Q: The target is the bacterial sulfite reductase subunit beta: MSKIEPLLAKHELSSEGIVIRMTGCPNGCARSYLAEIGFVGTAYGRYNVHIGGDRQGLRLNKIWKENLDEASILNEVDELFHQFKLKRVGSESFGDFAFRTYFN

The starting nanobody, numbered sequentially along its chain, is: QVQLVESGGGSVQAGGSLRLSCAASGQTSSIDIYGWFRQAPGKEREGVAALIVADGEPYYADSVKGRFTVSLDNAKNTVYLQMNSLKPEDTALYYCAAYSIEGGGGGGSRILSYWGQGTQVTVSA

Computed backbone of the complex, before any changes:
Amino acid sequence: MSKIEPLLAKHELSSEGIVIRMTGCPNGCARSYLAEIGFVGTAYGRYNVHIGGDRQGLRLNKIWKENLDEASILNEVDELFHQFKLKRVGSESFGDFAFRTYFN
Amino acid sequence: QVQLVESGGGSVQAGGSLRLSCAASGQTSSIDIYGWFRQAPGKEREGVAALIVADGEPYYADSVKGRFTVSLDNAKNTVYLQMNSLKPEDTALYYCAAYSIEGGGGGGSRILSYWGQGTQVTVSA
């Protein structure tokens, strides 16, 4: 998780307020399923990546990539931020951008 | 399986209050998140409130913050939406939803969703 902050800075997104949550416990930490980006542990050092939650915590995110290690997660998040900056419409949040782009 | 039954809808004058109830039955111990949604005619369904069962943390749409309160009575397996200071723009069909999060080991997470039939709320100017 600490390595996500440099990616936010790289894409000039540090002040965007993207809601990002991580859990190693898929049954006990439900708030990660409401985040704009959620990482849900599947094994030691492995996570499913969920995107598309809204900033208010009212839309569940959806699974996007499964069972990624840290290096893969960082690469995928880097590309997601790049696409967000490139294809963002108006002032939409990251979660709304992702919902519109990858699940419609 | 989980069944959700909403009640408490009706007509009220602007500025009034209503309390919606959502009675959950079946395998309710598996529910991780309750949500309230609404859909006005000609509009897309929108989230109104959500509640995380484990710690009671609530979430609200900006349009209802300070006016609506979501709560859970664990003994009755009933989730409530207290709606105060109602406005005509709150007129909608209100739905209760419940989400059960399963899995997440080596296979990935599954979300099972359950929905009620909806209860109508009408707010007159």

A: All structures and binding outcomes here are computed predictions, not measurements.

Q: What do the binder replacements G103R and S109E do in CDR3?

A: The design ranks higher and becomes the current lead. G103 only grazed the target's P26 and N27, whereas R103 hydrogen-bonds to target Y33. E109 keeps serine's hydrogen bond and packing with Y33 and adds hydrogen bonds to the target's strand residues N48 and H50. Longer side chains probably bring these polar partners within reach.

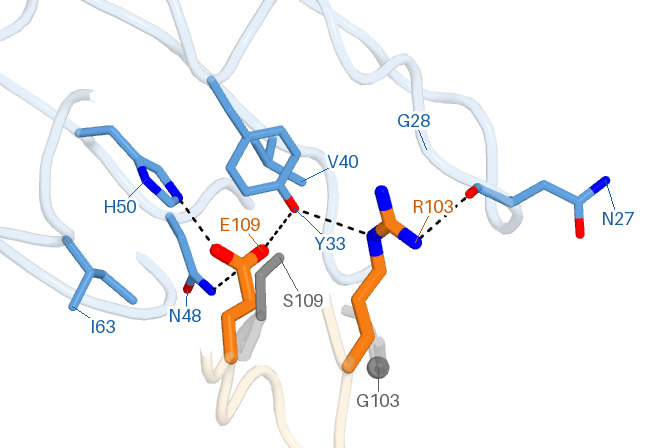
S109E and G103R near target Y33, N48 and H50, with old side chains gray, new ones orange and target residues blue. Throughout, dashed lines are the polar contacts of just the one model drawn; some don't hold up in repeat predictions, and the text doesn't count them.

Q: What about I52G in CDR2 with G107H in CDR3?

A: This is a predicted loss. I52 rested against the target's helical A30 and R31, but glycine only brushes A30. H107 loses the backbone hydrogen bond to target N48 and scarcely meets E66. Binder D55 also loses its salt bridge to R31, and new packing by binder I33 and E57 apparently cannot compensate.

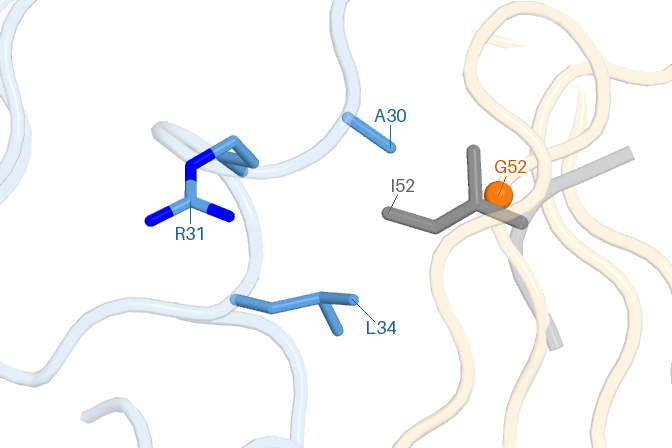
I52G beside target A30, R31 and L34.

Q: How do G108S and I111V fare in CDR3?

A: They bring a predicted gain and join the current lead. G108 was in marginal contact with target E66, and serine has no steady partner. The smaller V111 lies against target L60, as isoleucine did. The contacts do not explain the gain.

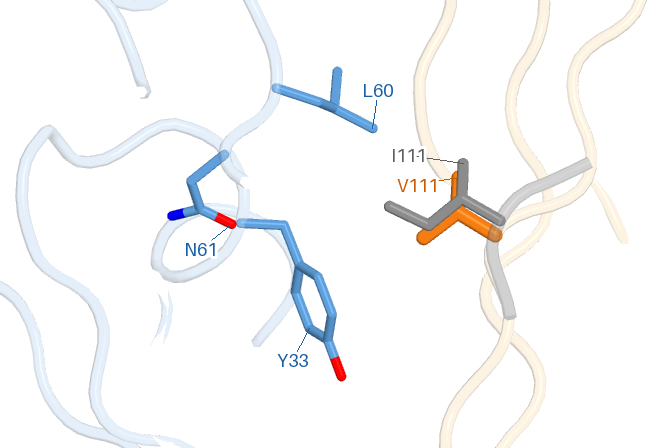
I111V near target Y33, L60 and N61.

Q: And S100A with E102L, in the same loop?

A: The pair is predicted to be harmless, ranking about level, and is not kept. Neither position has a steady target contact before or after, which may explain the tolerance, although binder E109 loses its packing against target I63.

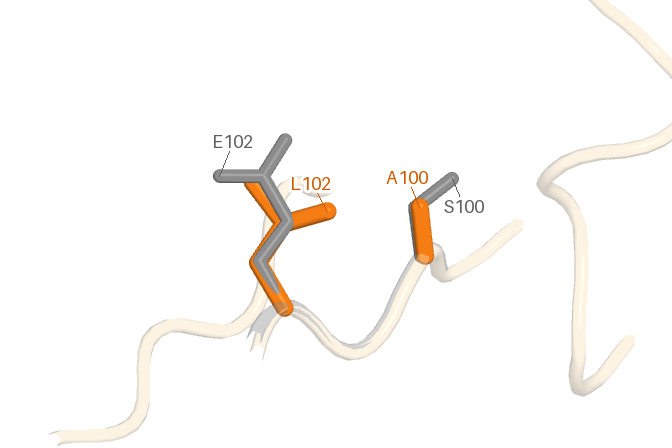
S100A and E102L, with no target residue close enough to be drawn.

Q: What happens with V53T in CDR2, plus S100A and I101W in CDR3?

A: The trial ranks higher, and all three enter the current lead. Positions 53 and 100 make no lasting target contact either way. I101 touched target A30 and Y33, while tryptophan spans Y33 and L60. Its broad ring plausibly suits that aromatic and aliphatic surface, though this trial does not isolate it.

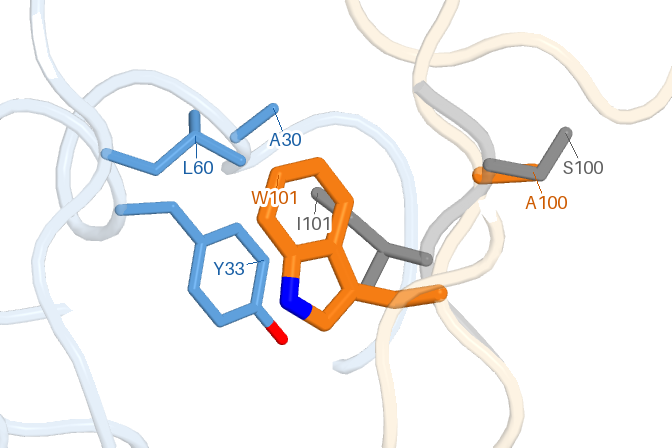
I101W and S100A, with target A30, Y33 and L60.

Q: What comes of E57M in CDR2 and Y99K in CDR3?

A: A large predicted loss. E57 formed a salt bridge with target R31, and Y99 covered target L60. Methionine removes the negative charge, and lysine puts a positive one beside a nonpolar residue. The variant has no reliable modelled placement, so these explanations rest on the old contacts.

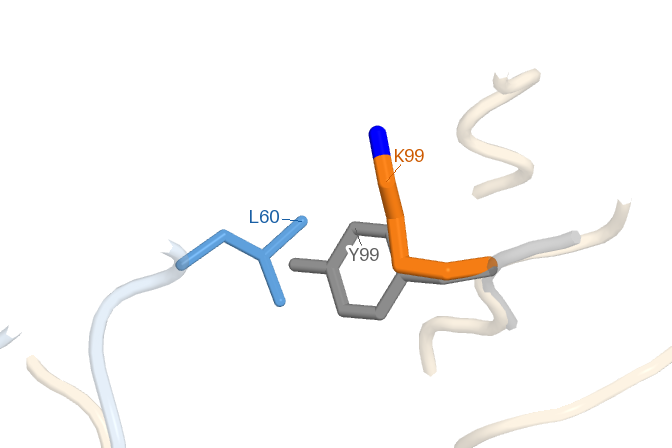
Y99K near target L60, with the variant laid onto the earlier design's pose.

Q: How about D55N in CDR2 and R103K in CDR3?

A: They are predicted to be harmful. Neutral N55 loses aspartate's salt bridge to target R31. In the current lead, R103 leans on target P26 and hydrogen-bonds to Y33 and the G41 backbone; lysine bonds only to the P26 backbone. Keeping the charge may not substitute for arginine's branched hydrogen-bonding tip.

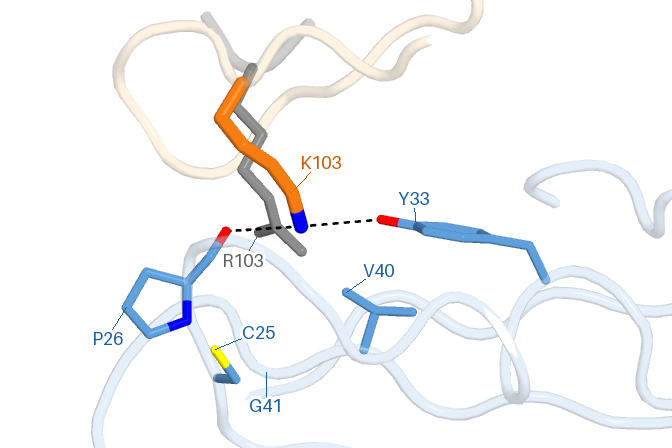
R103K among target P26, Y33 and G41.

Q: What is the effect of E57D with E109V?

A: The design ranks far lower. D57 preserves the salt bridge to target R31. Valine rests against target Y33 but gives up glutamate's hydrogen bonds to Y33, N48 and H50 and its contact with I63. Binder R103 also loses its bond to Y33, so the broken polar network is the likelier cause.

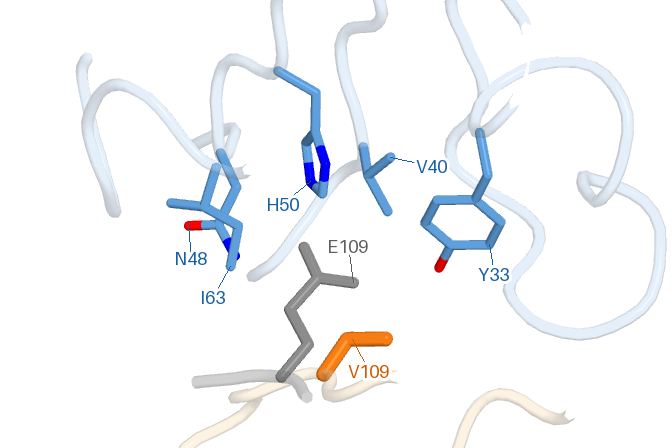
E109V near target Y33, N48, H50 and I63.

Q: Where do I52Y, R103Y and G107N leave the design?

A: Far lower in rank, with no dependable pose. Tyrosine might crowd target A30 and R31, where I52 fitted, and Y103 is unlikely to reproduce arginine's bonds to target Y33 and G41. Whether N107 keeps glycine's backbone bond to target N48 is unknown here.

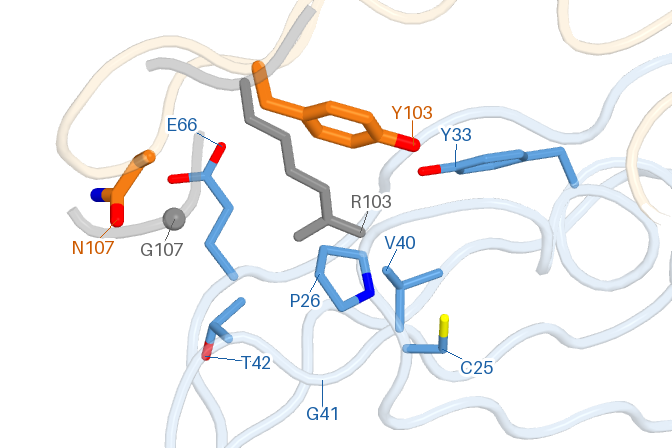
R103Y and G107N near target P26, Y33, G41 and T42, laid onto the earlier design's pose.

Q: What about I33S in CDR1, together with D55W and R103L?

A: These are predicted to be very harmful, and the binder's position becomes uncertain. Serine offers less nonpolar surface than binder I33 laid against target A30 and L34. Tryptophan cannot form D55's salt bridge to target R31, nor leucine R103's side-chain hydrogen bonds. Any of these could contribute.

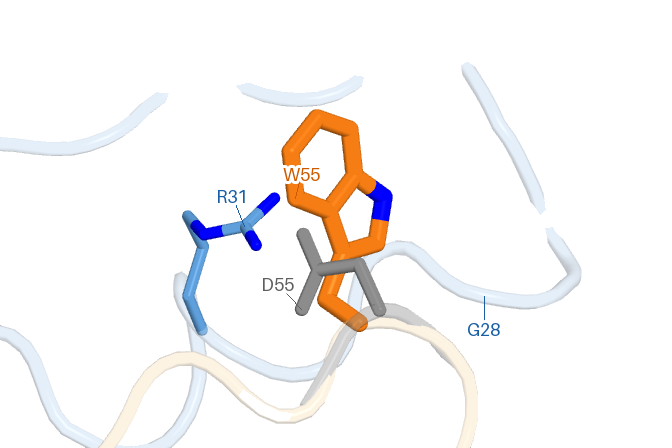
D55W near target G28 and R31, laid onto the earlier design's pose.

Q: How does the binder respond to I52L, S108Y and E109T?

A: With a large predicted loss. L52 retains the contacts with target A30 and R31, and Y108 merely grazes target Y33 where serine had no partner. T109 also just skims Y33, seemingly too short for glutamate's hydrogen bonds. The bonds from binder R103 to Y33 and binder G107 to target N48 disappear too.

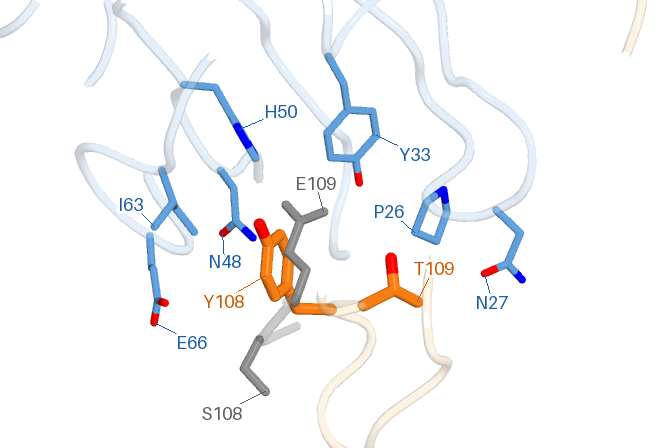
E109T and S108Y near target Y33, N48, H50 and I63.

Q: What do I52R, E57K and Y99L do?

A: The variant ranks far lower and has no trustworthy pose. Both CDR2 replacements put positive charge where I52 and E57 met target R31, which would be expected to repel it. Leucine also removes the Y99 ring that lay against target L60.

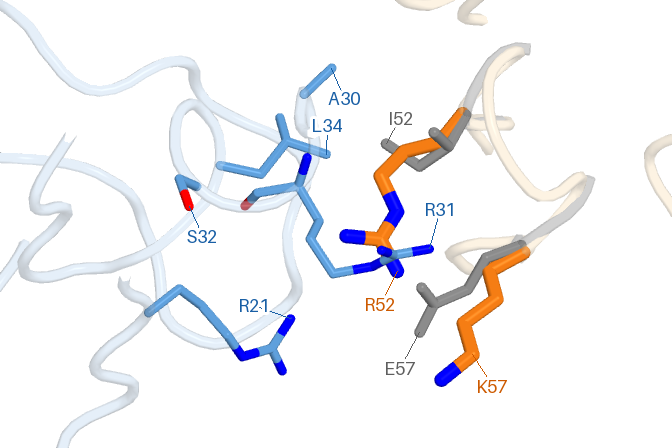
I52R and E57K near target A30, R31 and L34, laid onto the earlier design's pose.

Q: What if W101I and E109S restore those starting residues?

A: That is a predicted loss. I101 regains target A30 and keeps Y33 but leaves L60. Serine hydrogen-bonds to target H50, dropping glutamate's links to Y33, N48 and I63, and binder R103 again loses its bond to Y33. That bond vanishes with valine, threonine or serine at 109, suggesting that glutamate helps position the arginine.

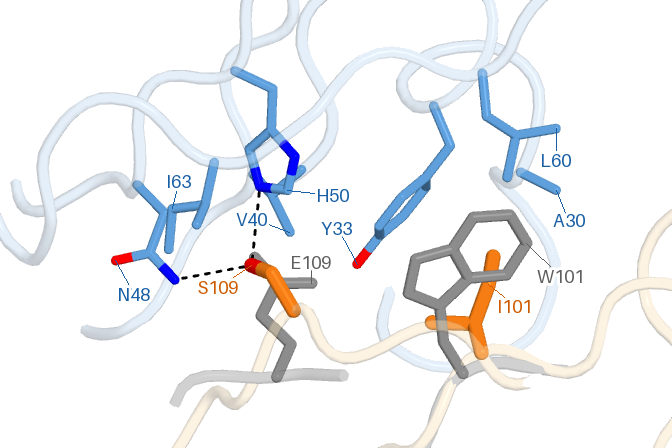
E109S and W101I near target A30, Y33, N48, H50 and L60.

Q: How do I52V, Y59F and Y99P compare with the current lead?

A: They rank far lower, without a convincing pose. Valine shortens the side chain facing target A30 and R31. In CDR2, Y59 sat against target L34 and G57 and hydrogen-bonded to R21, a bond needing the hydroxyl that phenylalanine lacks. Proline removes the ring beside target L60 and may distort CDR3.

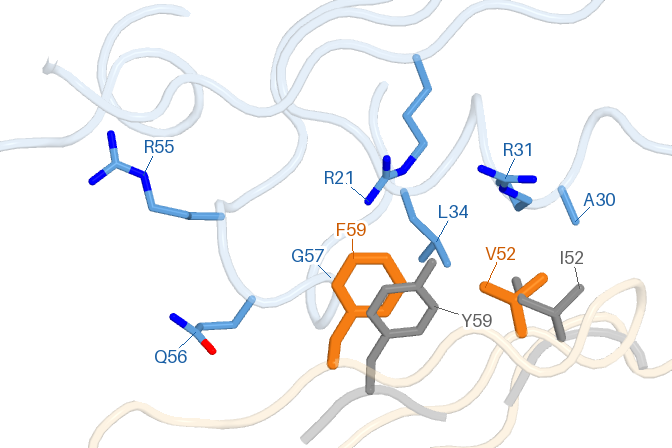
Y59F and I52V near target R21, A30, R31, L34 and G57.

Q: And D32S in CDR1 with I52F?

A: The pair is predicted to be strongly harmful, leaving the placement unresolved. D32 had only a glancing contact with target A30, while I52 nestled against A30 and R31. A rigid ring may fit poorly there, though the aspartate could matter for loop shape.

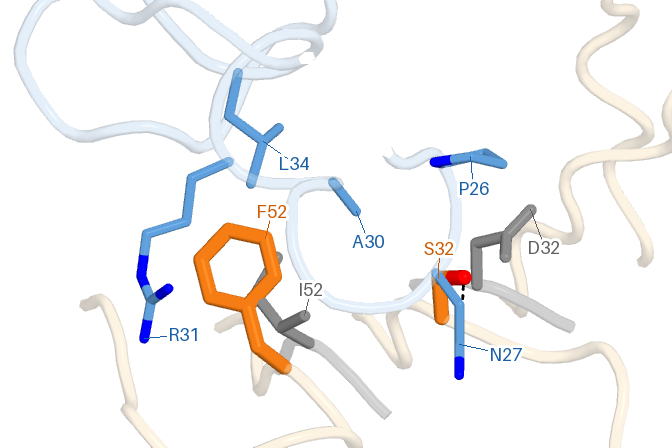
I52F and D32S near target P26, A30, R31 and L34.

Q: What follows from I52Q, D55I and Y59F?

A: A large predicted loss, with no well-defined pose. Glutamine makes I52's nonpolar contact with target A30 and R31 more polar, isoleucine removes D55's charge beside R31, and phenylalanine lacks Y59's hydroxyl for target R21. Their individual effects cannot be separated.

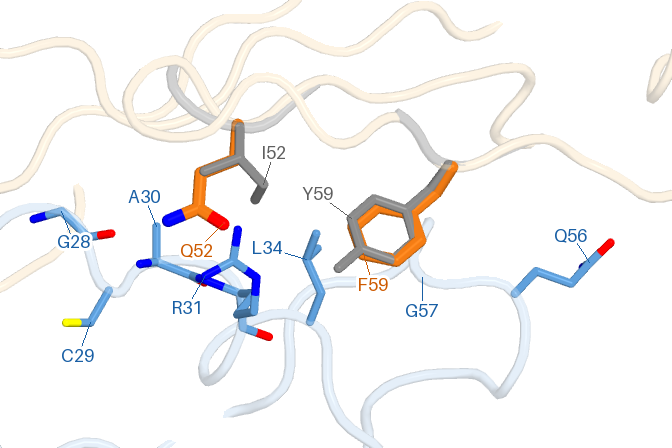
Y59F and I52Q near target A30, R31, L34 and G57, laid onto the earlier design's pose.

Q: What about D55Y with G107N?

A: The design ranks far lower. Y55 only brushes target G28 and R31, losing the salt bridge. N107 keeps the backbone bond to target N48 and adds contact with T42 and N67, while binder I52 and E57 gain packing. The missing salt bridge is the more apparent explanation.

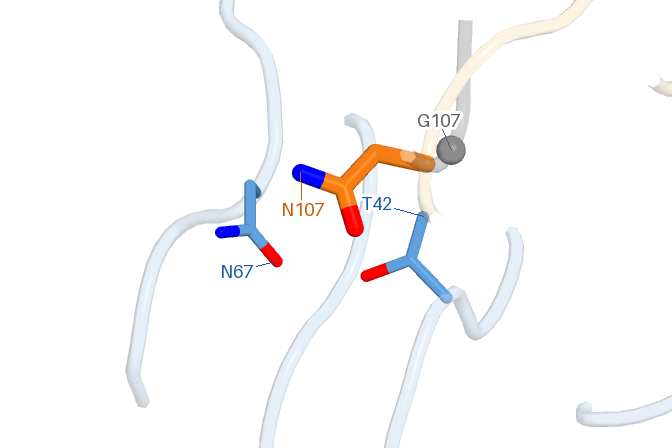
G107N beside target T42 and N67.

Q: Which design is best overall?

A: The current lead, carrying V53T, S100A, I101W, G103R, G108S, S109E and I111V. It ranks far higher than the start, and its predicted interface is moderately confident.

Its sequence is: QVQLVESGGGSVQAGGSLRLSCAASGQTSSIDIYGWFRQAPGKEREGVAALITADGEPYYADSVKGRFTVSLDNAKNTVYLQMNSLKPEDTALYYCAAYAWERGGGGSERVLSYWGQGTQVTVSA

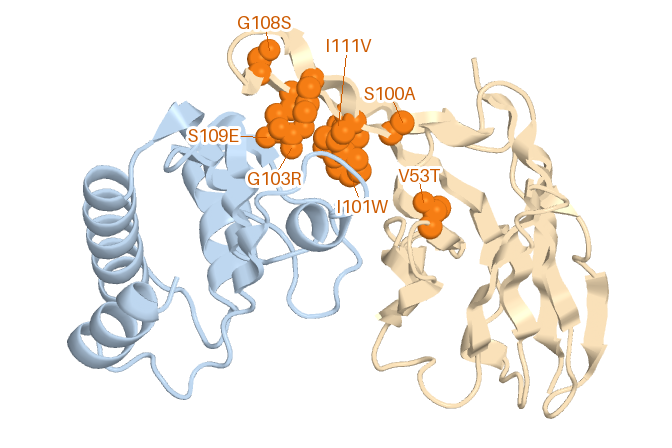
The whole final complex, with the target pale blue, the binder pale orange and side chains that differ from the start as orange spheres.

Q: What does this target want from a binder?

A: The predictions favor a polar network around target Y33, with binder E109 also reaching N48 and H50, R103 reaching the G41 backbone, and the G107 backbone bonding to N48. They favor acidic side chains at binder 55 and 57 facing target R31. Nonpolar contact comes from binder I33 and I52 against the helix around target A30, Y99 and W101 against L60, and Y59 against L34, with its hydroxyl bonding to R21.

The predictions argue against shortening binder 109, replacing R103, removing acidic groups or adding positive charge near target R31, and putting glycine or bulky rings at binder 52. Since every trial combines replacements, these preferences remain inferences.